Changing a nanobody against a Caudoviricetes virion structural protein

The target was a virion structural protein from Caudoviricetes, the tailed phages, and the sequence used may represent a single domain.

Target sequence: MAAVALNTFKTIRHNLTNSTVGIYTAPIGVASIIVSAQIANISTGNTTYLATFSHFRTEGGQFDLIKDGGIPVKDALSPLTGRLVLETDDEIRVSSNENGVLQITMSVLETAKG

The binder was a nanobody (VHH) of 123 residues.

Starting design: QVQLVESGGGLVQAGGSLRLSCAASGATFSRYSMTWFRQAPGKEREFVAAVSPSGRRTTYLPSVKGRFTISRDNAKNTVYLQMSSLKPEDTAVYYCGGAESFGNRDEDFVLYWGQGTQVTVSS

The predicted pose of the binder on its target:
Amino acid sequence: MAAVALNTFKTIRHNLTNSTVGIYTAPIGVASIIVSAQIANISTGNTTYLATFSHFRTEGGQFDLIKDGGIPVKDALSPLTGRLVLETDDEIRVSSNENGVLQITMSVLETAKG
Amino acid sequence: QVQLVESGGGLVQAGGSLRLSCAASGATFSRYSMTWFRQAPGKEREFVAAVSPSGRRTTYLPSVKGRFTISRDNAKNTVYLQMSSLKPEDTAVYYCGGAESFGNRDEDFVLYWGQGTQVTVSS
């Protein structure tokens, strides 16, 4: 709900794959802010897996906020140290070095442009 | 919430053309990436095409690229799939969907689905 009511919060959840996948594309009409993100290693065993978390824009392409960030088993990584603002059609992309071992949970604030 | 209604399906000869429409009710249409999926009898639902919220980015299933064109008209809350050079293997129920991400082809990422429209391509 994009209320004149101030703010809409969304939670985005995804299993990472070894291909780069867009998980959120900023819509028209709102300011989109990535408030937080956490990537967890949910595998068994002792393997550290690598995550990449990126911003994509048609002009200029992909910029990695974390590239091949290591996440030990039973642990998690936050790819953001602060908030990240997205412009219309900007995209958050994620990948892992292995399928089915990393999961992302990401909080997004969408607020009406004033 | 968002309601999606597809139309424009039907029976067409191989080599022919159809234009599918998907009308959305709801003030938030322009916030979503819009997508088309299809499901042939006995098969899994498969991604066909997607368009970004602004309409500027599109992507296609390789087997339909060059034959199908997705577009959207945000003033009319409508997304379109122009299909040309149709083949019998394009026969399916076509579903319109609204999604959080343009770049994700996984049907589980679709938040809202239409009821579907049948496309049948005869040889």

Residues are numbered sequentially along each chain, not by an antibody scheme. All structures and shifts in binding were predicted computationally, and none was confirmed by measurement.

The starting design sat on the target mainly through CDR2 and CDR3. In CDR2, Ser52 and Ser54 hydrogen-bonded to target Asp89, Pro53 rested on target Thr25 and Pro27, and Arg56 and Arg57 formed salt bridges with target Asp89 and Glu91, respectively. CDR3 lay against the target's strands, where binder Glu100 paired with target Lys10 and the loop's backbone hydrogen-bonded to target Thr25 and Glu91. From CDR1, Arg31 leaned on target Pro27. Each mutant was made from, and compared with, the best design so far, called the current lead.

1. Mutant: glycine in place of binder Glu100 and threonine in place of Ser101; predicted classification: affinity-reducing. Glu100 had touched target Ile12 and formed the salt bridge to Lys10, while Ser101 had hydrogen-bonded to the backbone of target Gly22. The mutant could not be placed reliably. Losing the charge pair and loosening the loop may have hurt, but the two changes were not separated.

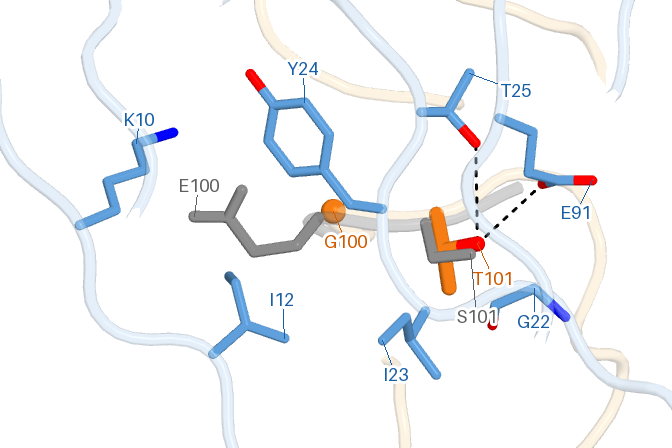
Glycine in place of binder Glu100 and threonine in place of Ser101, with old side chains gray, new ones orange and target residues, including Lys10, Ile12 and Gly22, blue. Here and below, any dashes link polar atoms that lie close in one sampled model; the description keeps to bonds found in a majority of the models.

2. For the variant with threonine in place of binder Ser54 and leucine in place of Phe109, the interface was predicted to bind worse. Ser54 had bonded to target Asp89 and touched Ile28, and Phe109 had rested on target His14. No dependable binding arrangement emerged. Threonine keeps a hydroxyl, but its extra methyl may have crowded the Asp89 site, although either change could have been responsible.

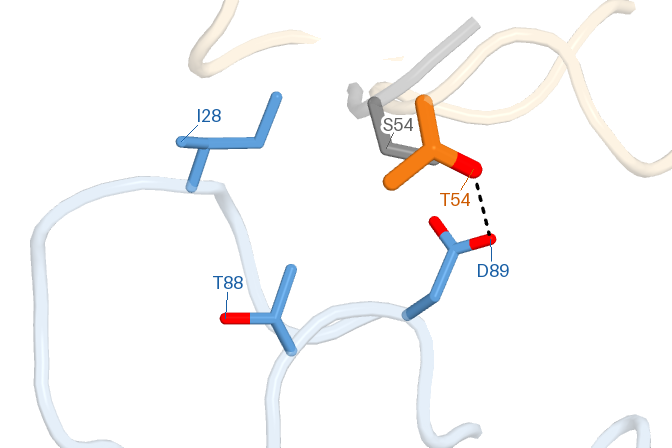
Threonine in place of binder Ser54, with target Ile28, Thr88 and Asp89.

3. With phenylalanine in place of Asn104 and valine in place of Phe109, the binder was expected to bind the target less readily. The original residues had lain against target Val21 and His14, respectively. The new contacts were uncertain, so a poor fit for the large ring at position 104 was only one possible explanation.

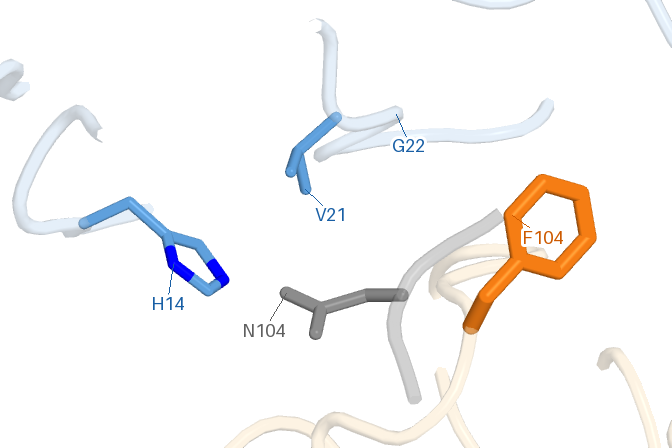
Phenylalanine in place of binder Asn104, laid onto the earlier design's pose, with target His14, Val21 and Gly22.

4. The mutant with histidine in place of binder Ser54 was computed to be affinity-reducing. Serine had hydrogen-bonded to target Asp89 through both side chain and backbone. The mutant had no well-defined position on the target, perhaps because an imidazole ring could not reproduce the close approach of a small hydroxyl.

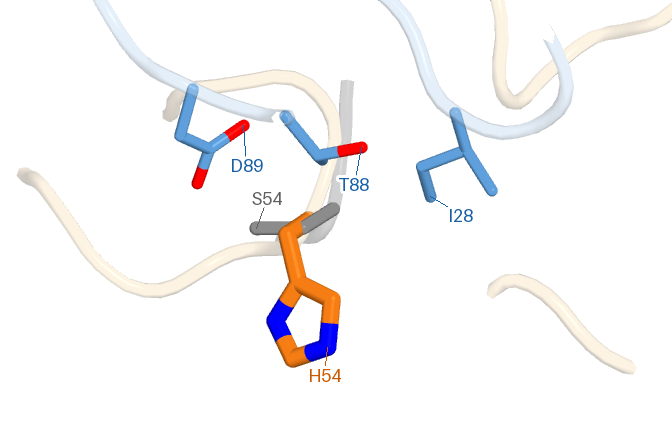
Histidine in place of binder Ser54, with target Ile28, Thr88 and Asp89.

5. For the variant with valine in place of binder Ser54, modelled binding was worse. Valine might have suited target Ile28, but it has no hydroxyl to offer Asp89, and no trustworthy complex was obtained. Taken with threonine and histidine, this suggested that the position favored a side chain both small and polar.

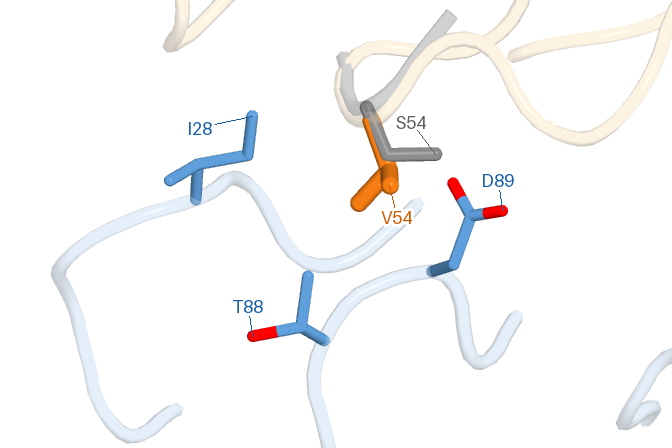
Valine in place of binder Ser54, with target Ile28, Thr88 and Asp89.

6. Given tyrosine in place of Ser52, the binder was predicted to bind less readily. Ser52 had supplied another hydrogen bond to target Asp89, and the mutant's placement was unresolved. Tyrosine carries its hydroxyl much farther from the backbone, probably too far to serve the same partner.

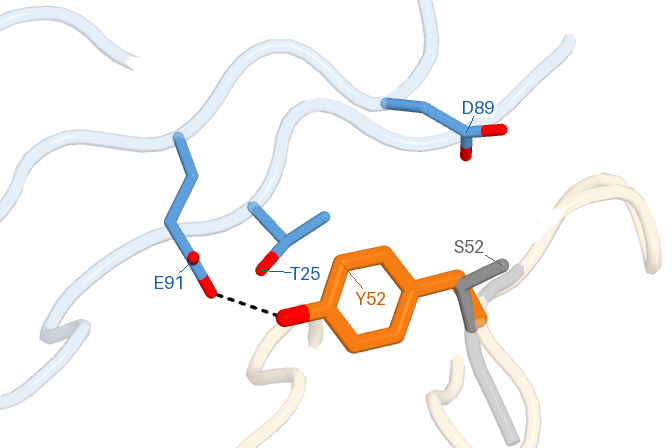
Tyrosine in place of binder Ser52, with target Thr25, Asp89 and Glu91.

7. Mutant: alanine in place of binder Phe109; predicted classification: affinity-enhancing. The ring's contact with target His14 disappeared, and alanine made no lasting contact of its own. Elsewhere, binder Gly103 gained a backbone-to-backbone hydrogen bond with target Gly22, while binder Ser54 lost its packing against target Ile28. Removing bulk may have let CDR3 settle against the strand. This mutant became the current lead.

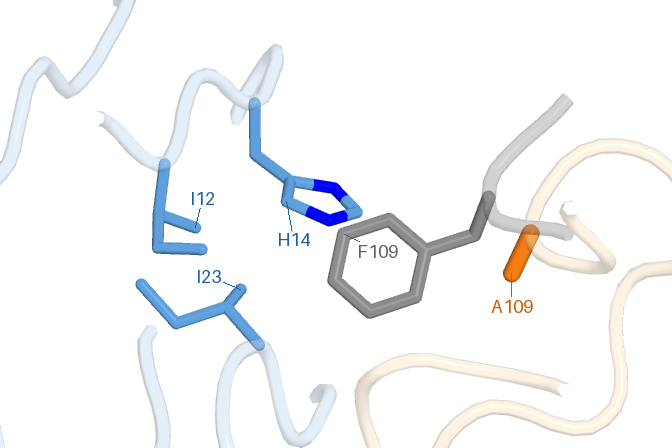
Alanine in place of binder Phe109, with target Ile12, His14 and Ile23.

8. For the variant with lysine in place of binder Arg56 and glycine in place of Ser101, the interface was predicted to bind far worse. In the current lead, Arg56 only grazed target Asp89, whereas Ser101 bonded to target Gly22 and nestled against Ile23 and Tyr24. The mutant gave no reliable arrangement. Glycine may have cost packing and rigidity, though the lysine could also have contributed.

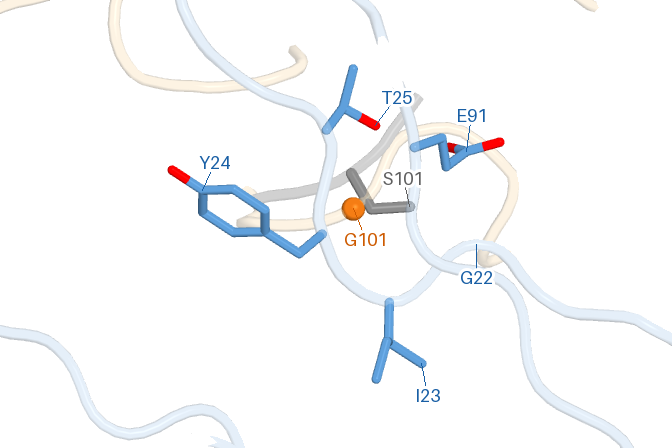
Glycine in place of binder Ser101, with target Gly22, Ile23 and Tyr24.

9. With phenylalanine in place of Gly103, the binder was expected to bind more readily. The backbone hydrogen bonds to target Gly22 and Glu91 remained, and the new ring lay against target Thr20, Val21 and Arg93. Binder Ser101 also gained packing against target Gly22. The ring apparently covered surface that glycine had left unused, and the change was carried forward with Ala109.

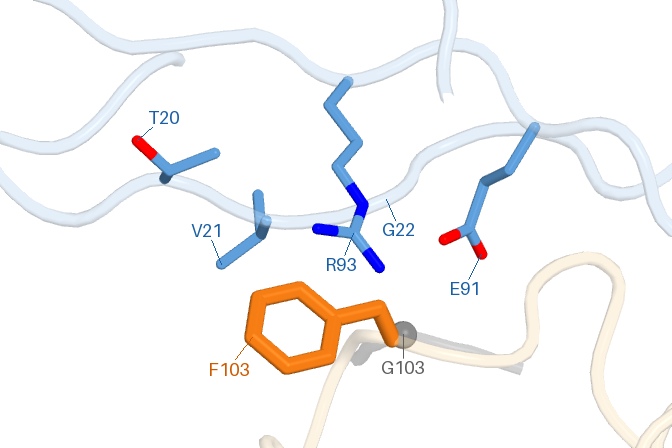
Phenylalanine in place of binder Gly103, with target Thr20, Val21 and Arg93.

10. The mutant with tyrosine in place of binder Arg31 and alanine in place of Ser101 was computed to be affinity-enhancing. Tyrosine kept the contact with target Pro27, giving up a salt bridge to target Glu110 but removing a positive charge near Lys10. Alanine lost the hydrogen bond to target Gly22 yet still fitted against Gly22, Ile23 and Tyr24. Binder Glu100 no longer sat near the like-charged target Glu110, and binder Asn104 lost contact with target Val21. Less repulsion may have outweighed the lost bonds, but neither change could be credited alone. Both joined the current lead.

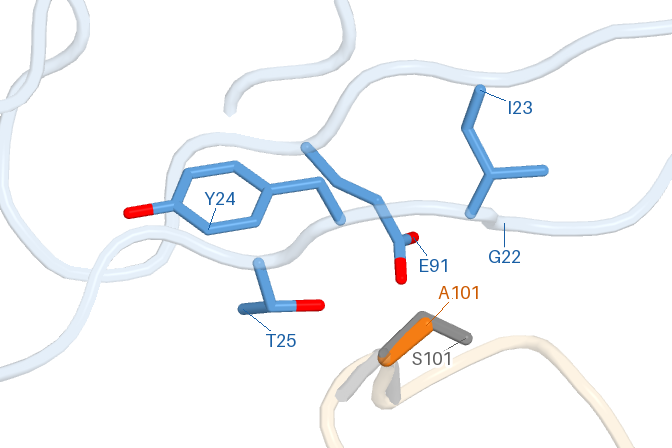
Alanine in place of binder Ser101, with target Gly22, Ile23 and Tyr24.

11. For the variant with leucine in place of binder Phe103, modelled binding was about the same. Leucine kept the backbone bonds and the packing against target Arg93 but lost Thr20 and Val21, while binder Tyr31 gained contact with target Ile28. An aromatic ring therefore seemed dispensable. The current lead kept phenylalanine.

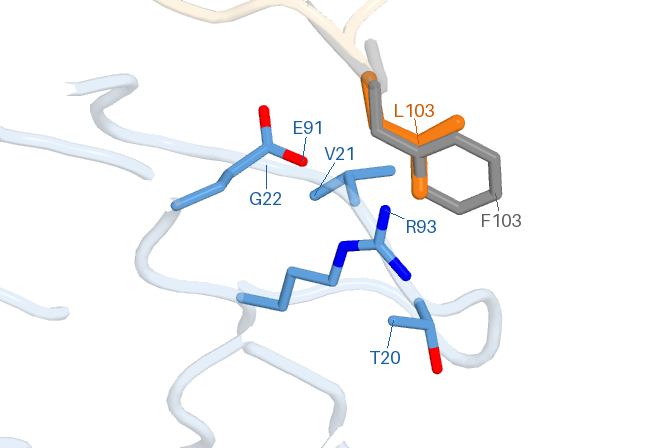
Leucine in place of binder Phe103, with target Thr20, Val21 and Arg93.

12. Given isoleucine in place of Phe103, the binder was predicted to bind far less readily. Its contacts could not be assigned with confidence. Isoleucine is hydrophobic like leucine and phenylalanine, but it branches next to the backbone, which may have disturbed the main-chain bonds to target Gly22 and Glu91.

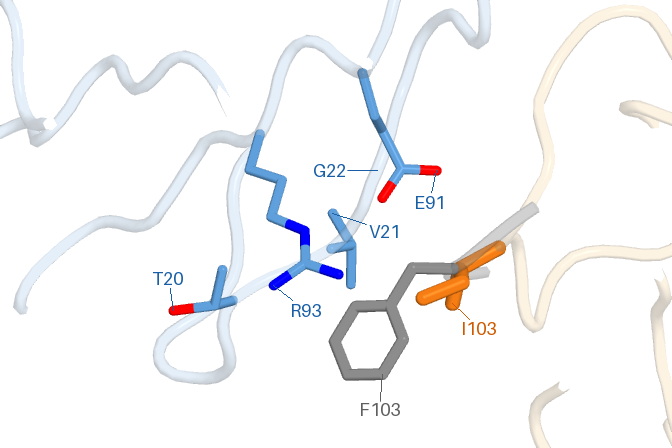
Isoleucine in place of binder Phe103, with target Gly22, Glu91 and Arg93.

13. Mutant: glycine in place of binder Asn104; predicted classification: strongly affinity-reducing. In the current lead, asparagine hydrogen-bonded to the backbone of target Gly22, whereas glycine merely brushed target Val21. The missing amide and a more flexible loop plausibly explained the loss.

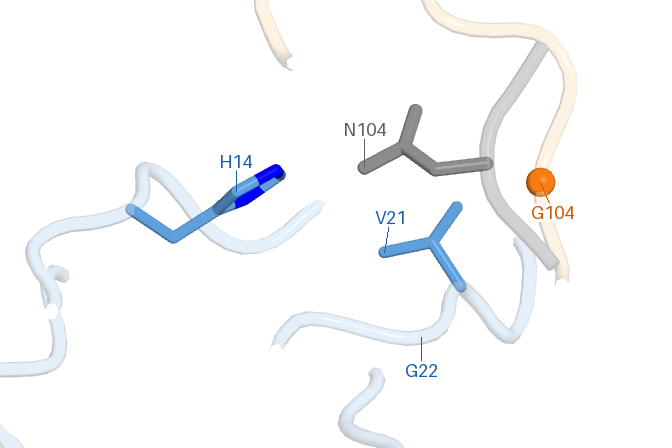
Glycine in place of binder Asn104, with target His14, Val21 and Gly22.

14. For the variant with glutamate in place of binder Phe103, the interface was computed to bind far worse. Like leucine, glutamate kept the backbone bonds and the contact with target Arg93 while losing Thr20 and Val21, so charge was the likelier cause. It formed no salt bridge with Arg93 and brought an acid near target Glu91. Binder Glu100 also came close to target Glu110 again.

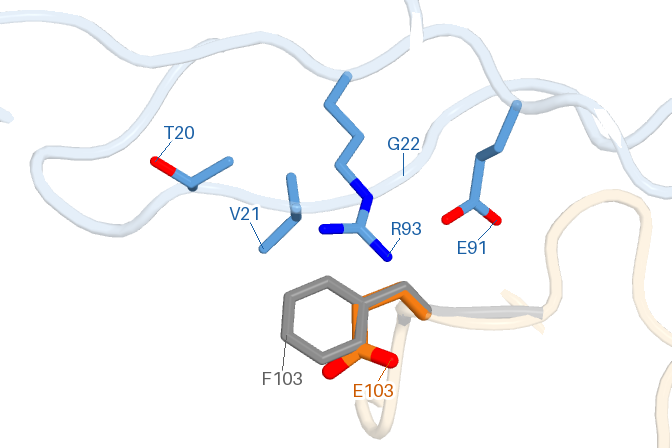
Glutamate in place of binder Phe103, with target Gly22, Glu91 and Arg93.

15. With threonine in place of Ser52 and proline in place of Arg105, the binder was expected to bind much less readily. Threonine kept the hydrogen bond to target Asp89 and added packing, and neither residue at 105 made steady contact. Binder Asn104 moved its hydrogen bond from target Gly22 to Thr20 and touched Val21. Proline may have reshaped CDR3, but its effect was not isolated.

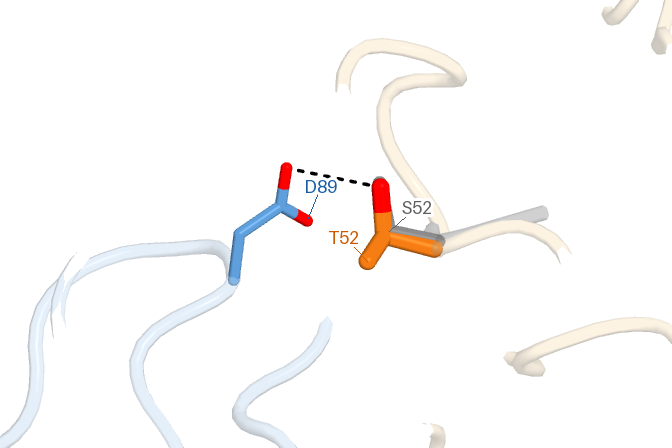
Threonine in place of binder Ser52, with target Asp89.

16. The mutant with aspartate in place of binder Ser30 was predicted to be strongly affinity-reducing. Serine had rested against target Ile28, and no convincing complex emerged after the change. A carboxylate beside that hydrophobic side chain may have been costly to strip of water.

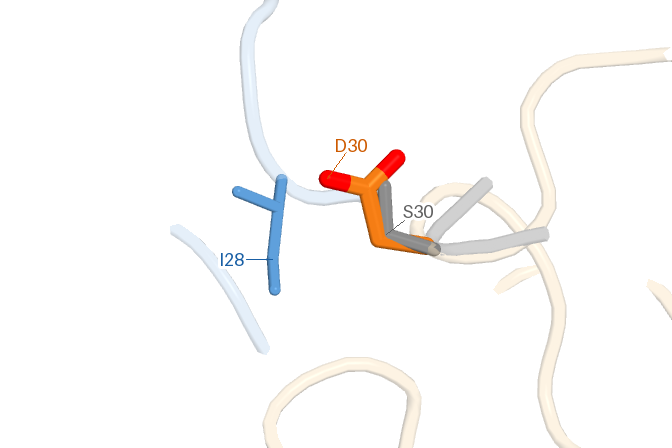
Aspartate in place of binder Ser30, laid onto the earlier design's pose, with target Ile28.

The best design overall was mutant 10, carrying tyrosine in place of Arg31, alanine in place of Ser101, phenylalanine in place of Gly103 and alanine in place of Phe109. It was predicted to bind far better than the starting design, with moderate confidence in its modelled interface.

Final design: QVQLVESGGGLVQAGGSLRLSCAASGATFSYYSMTWFRQAPGKEREFVAAVSPSGRRTTYLPSVKGRFTISRDNAKNTVYLQMSSLKPEDTAVYYCGGAEAFFNRDEDAVLYWGQGTQVTVSS

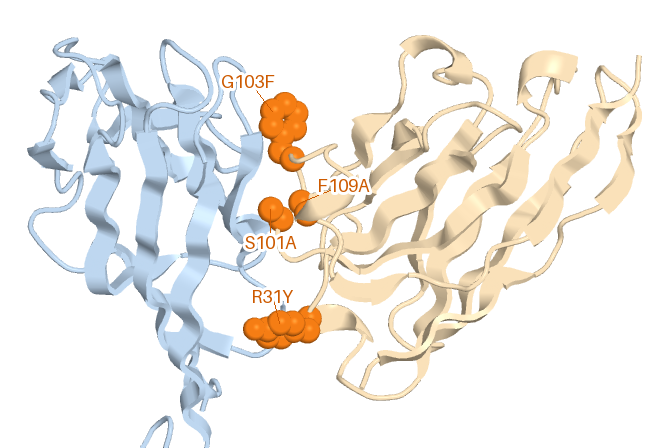
The whole final complex, with the target pale blue, the binder pale orange and side chains that differ from the start as orange spheres.

Against this target, the predictions favored a CDR3 whose backbone bonded to target Gly22, Thr25 and Glu91. Along that loop, they favored phenylalanine or leucine at 103 against target Arg93, asparagine at 104 and a small alanine at 109. The best design also kept binder Glu100 paired with target Lys10, and its Tyr31 and Ala101 were supported only as a pair. In CDR2, the predictions preferred serines at 52 and 54 as compact partners for target Asp89. They disfavored bulkier residues at those two binder positions, isoleucine or glutamate at 103, glycine at 104 and aspartate at 30.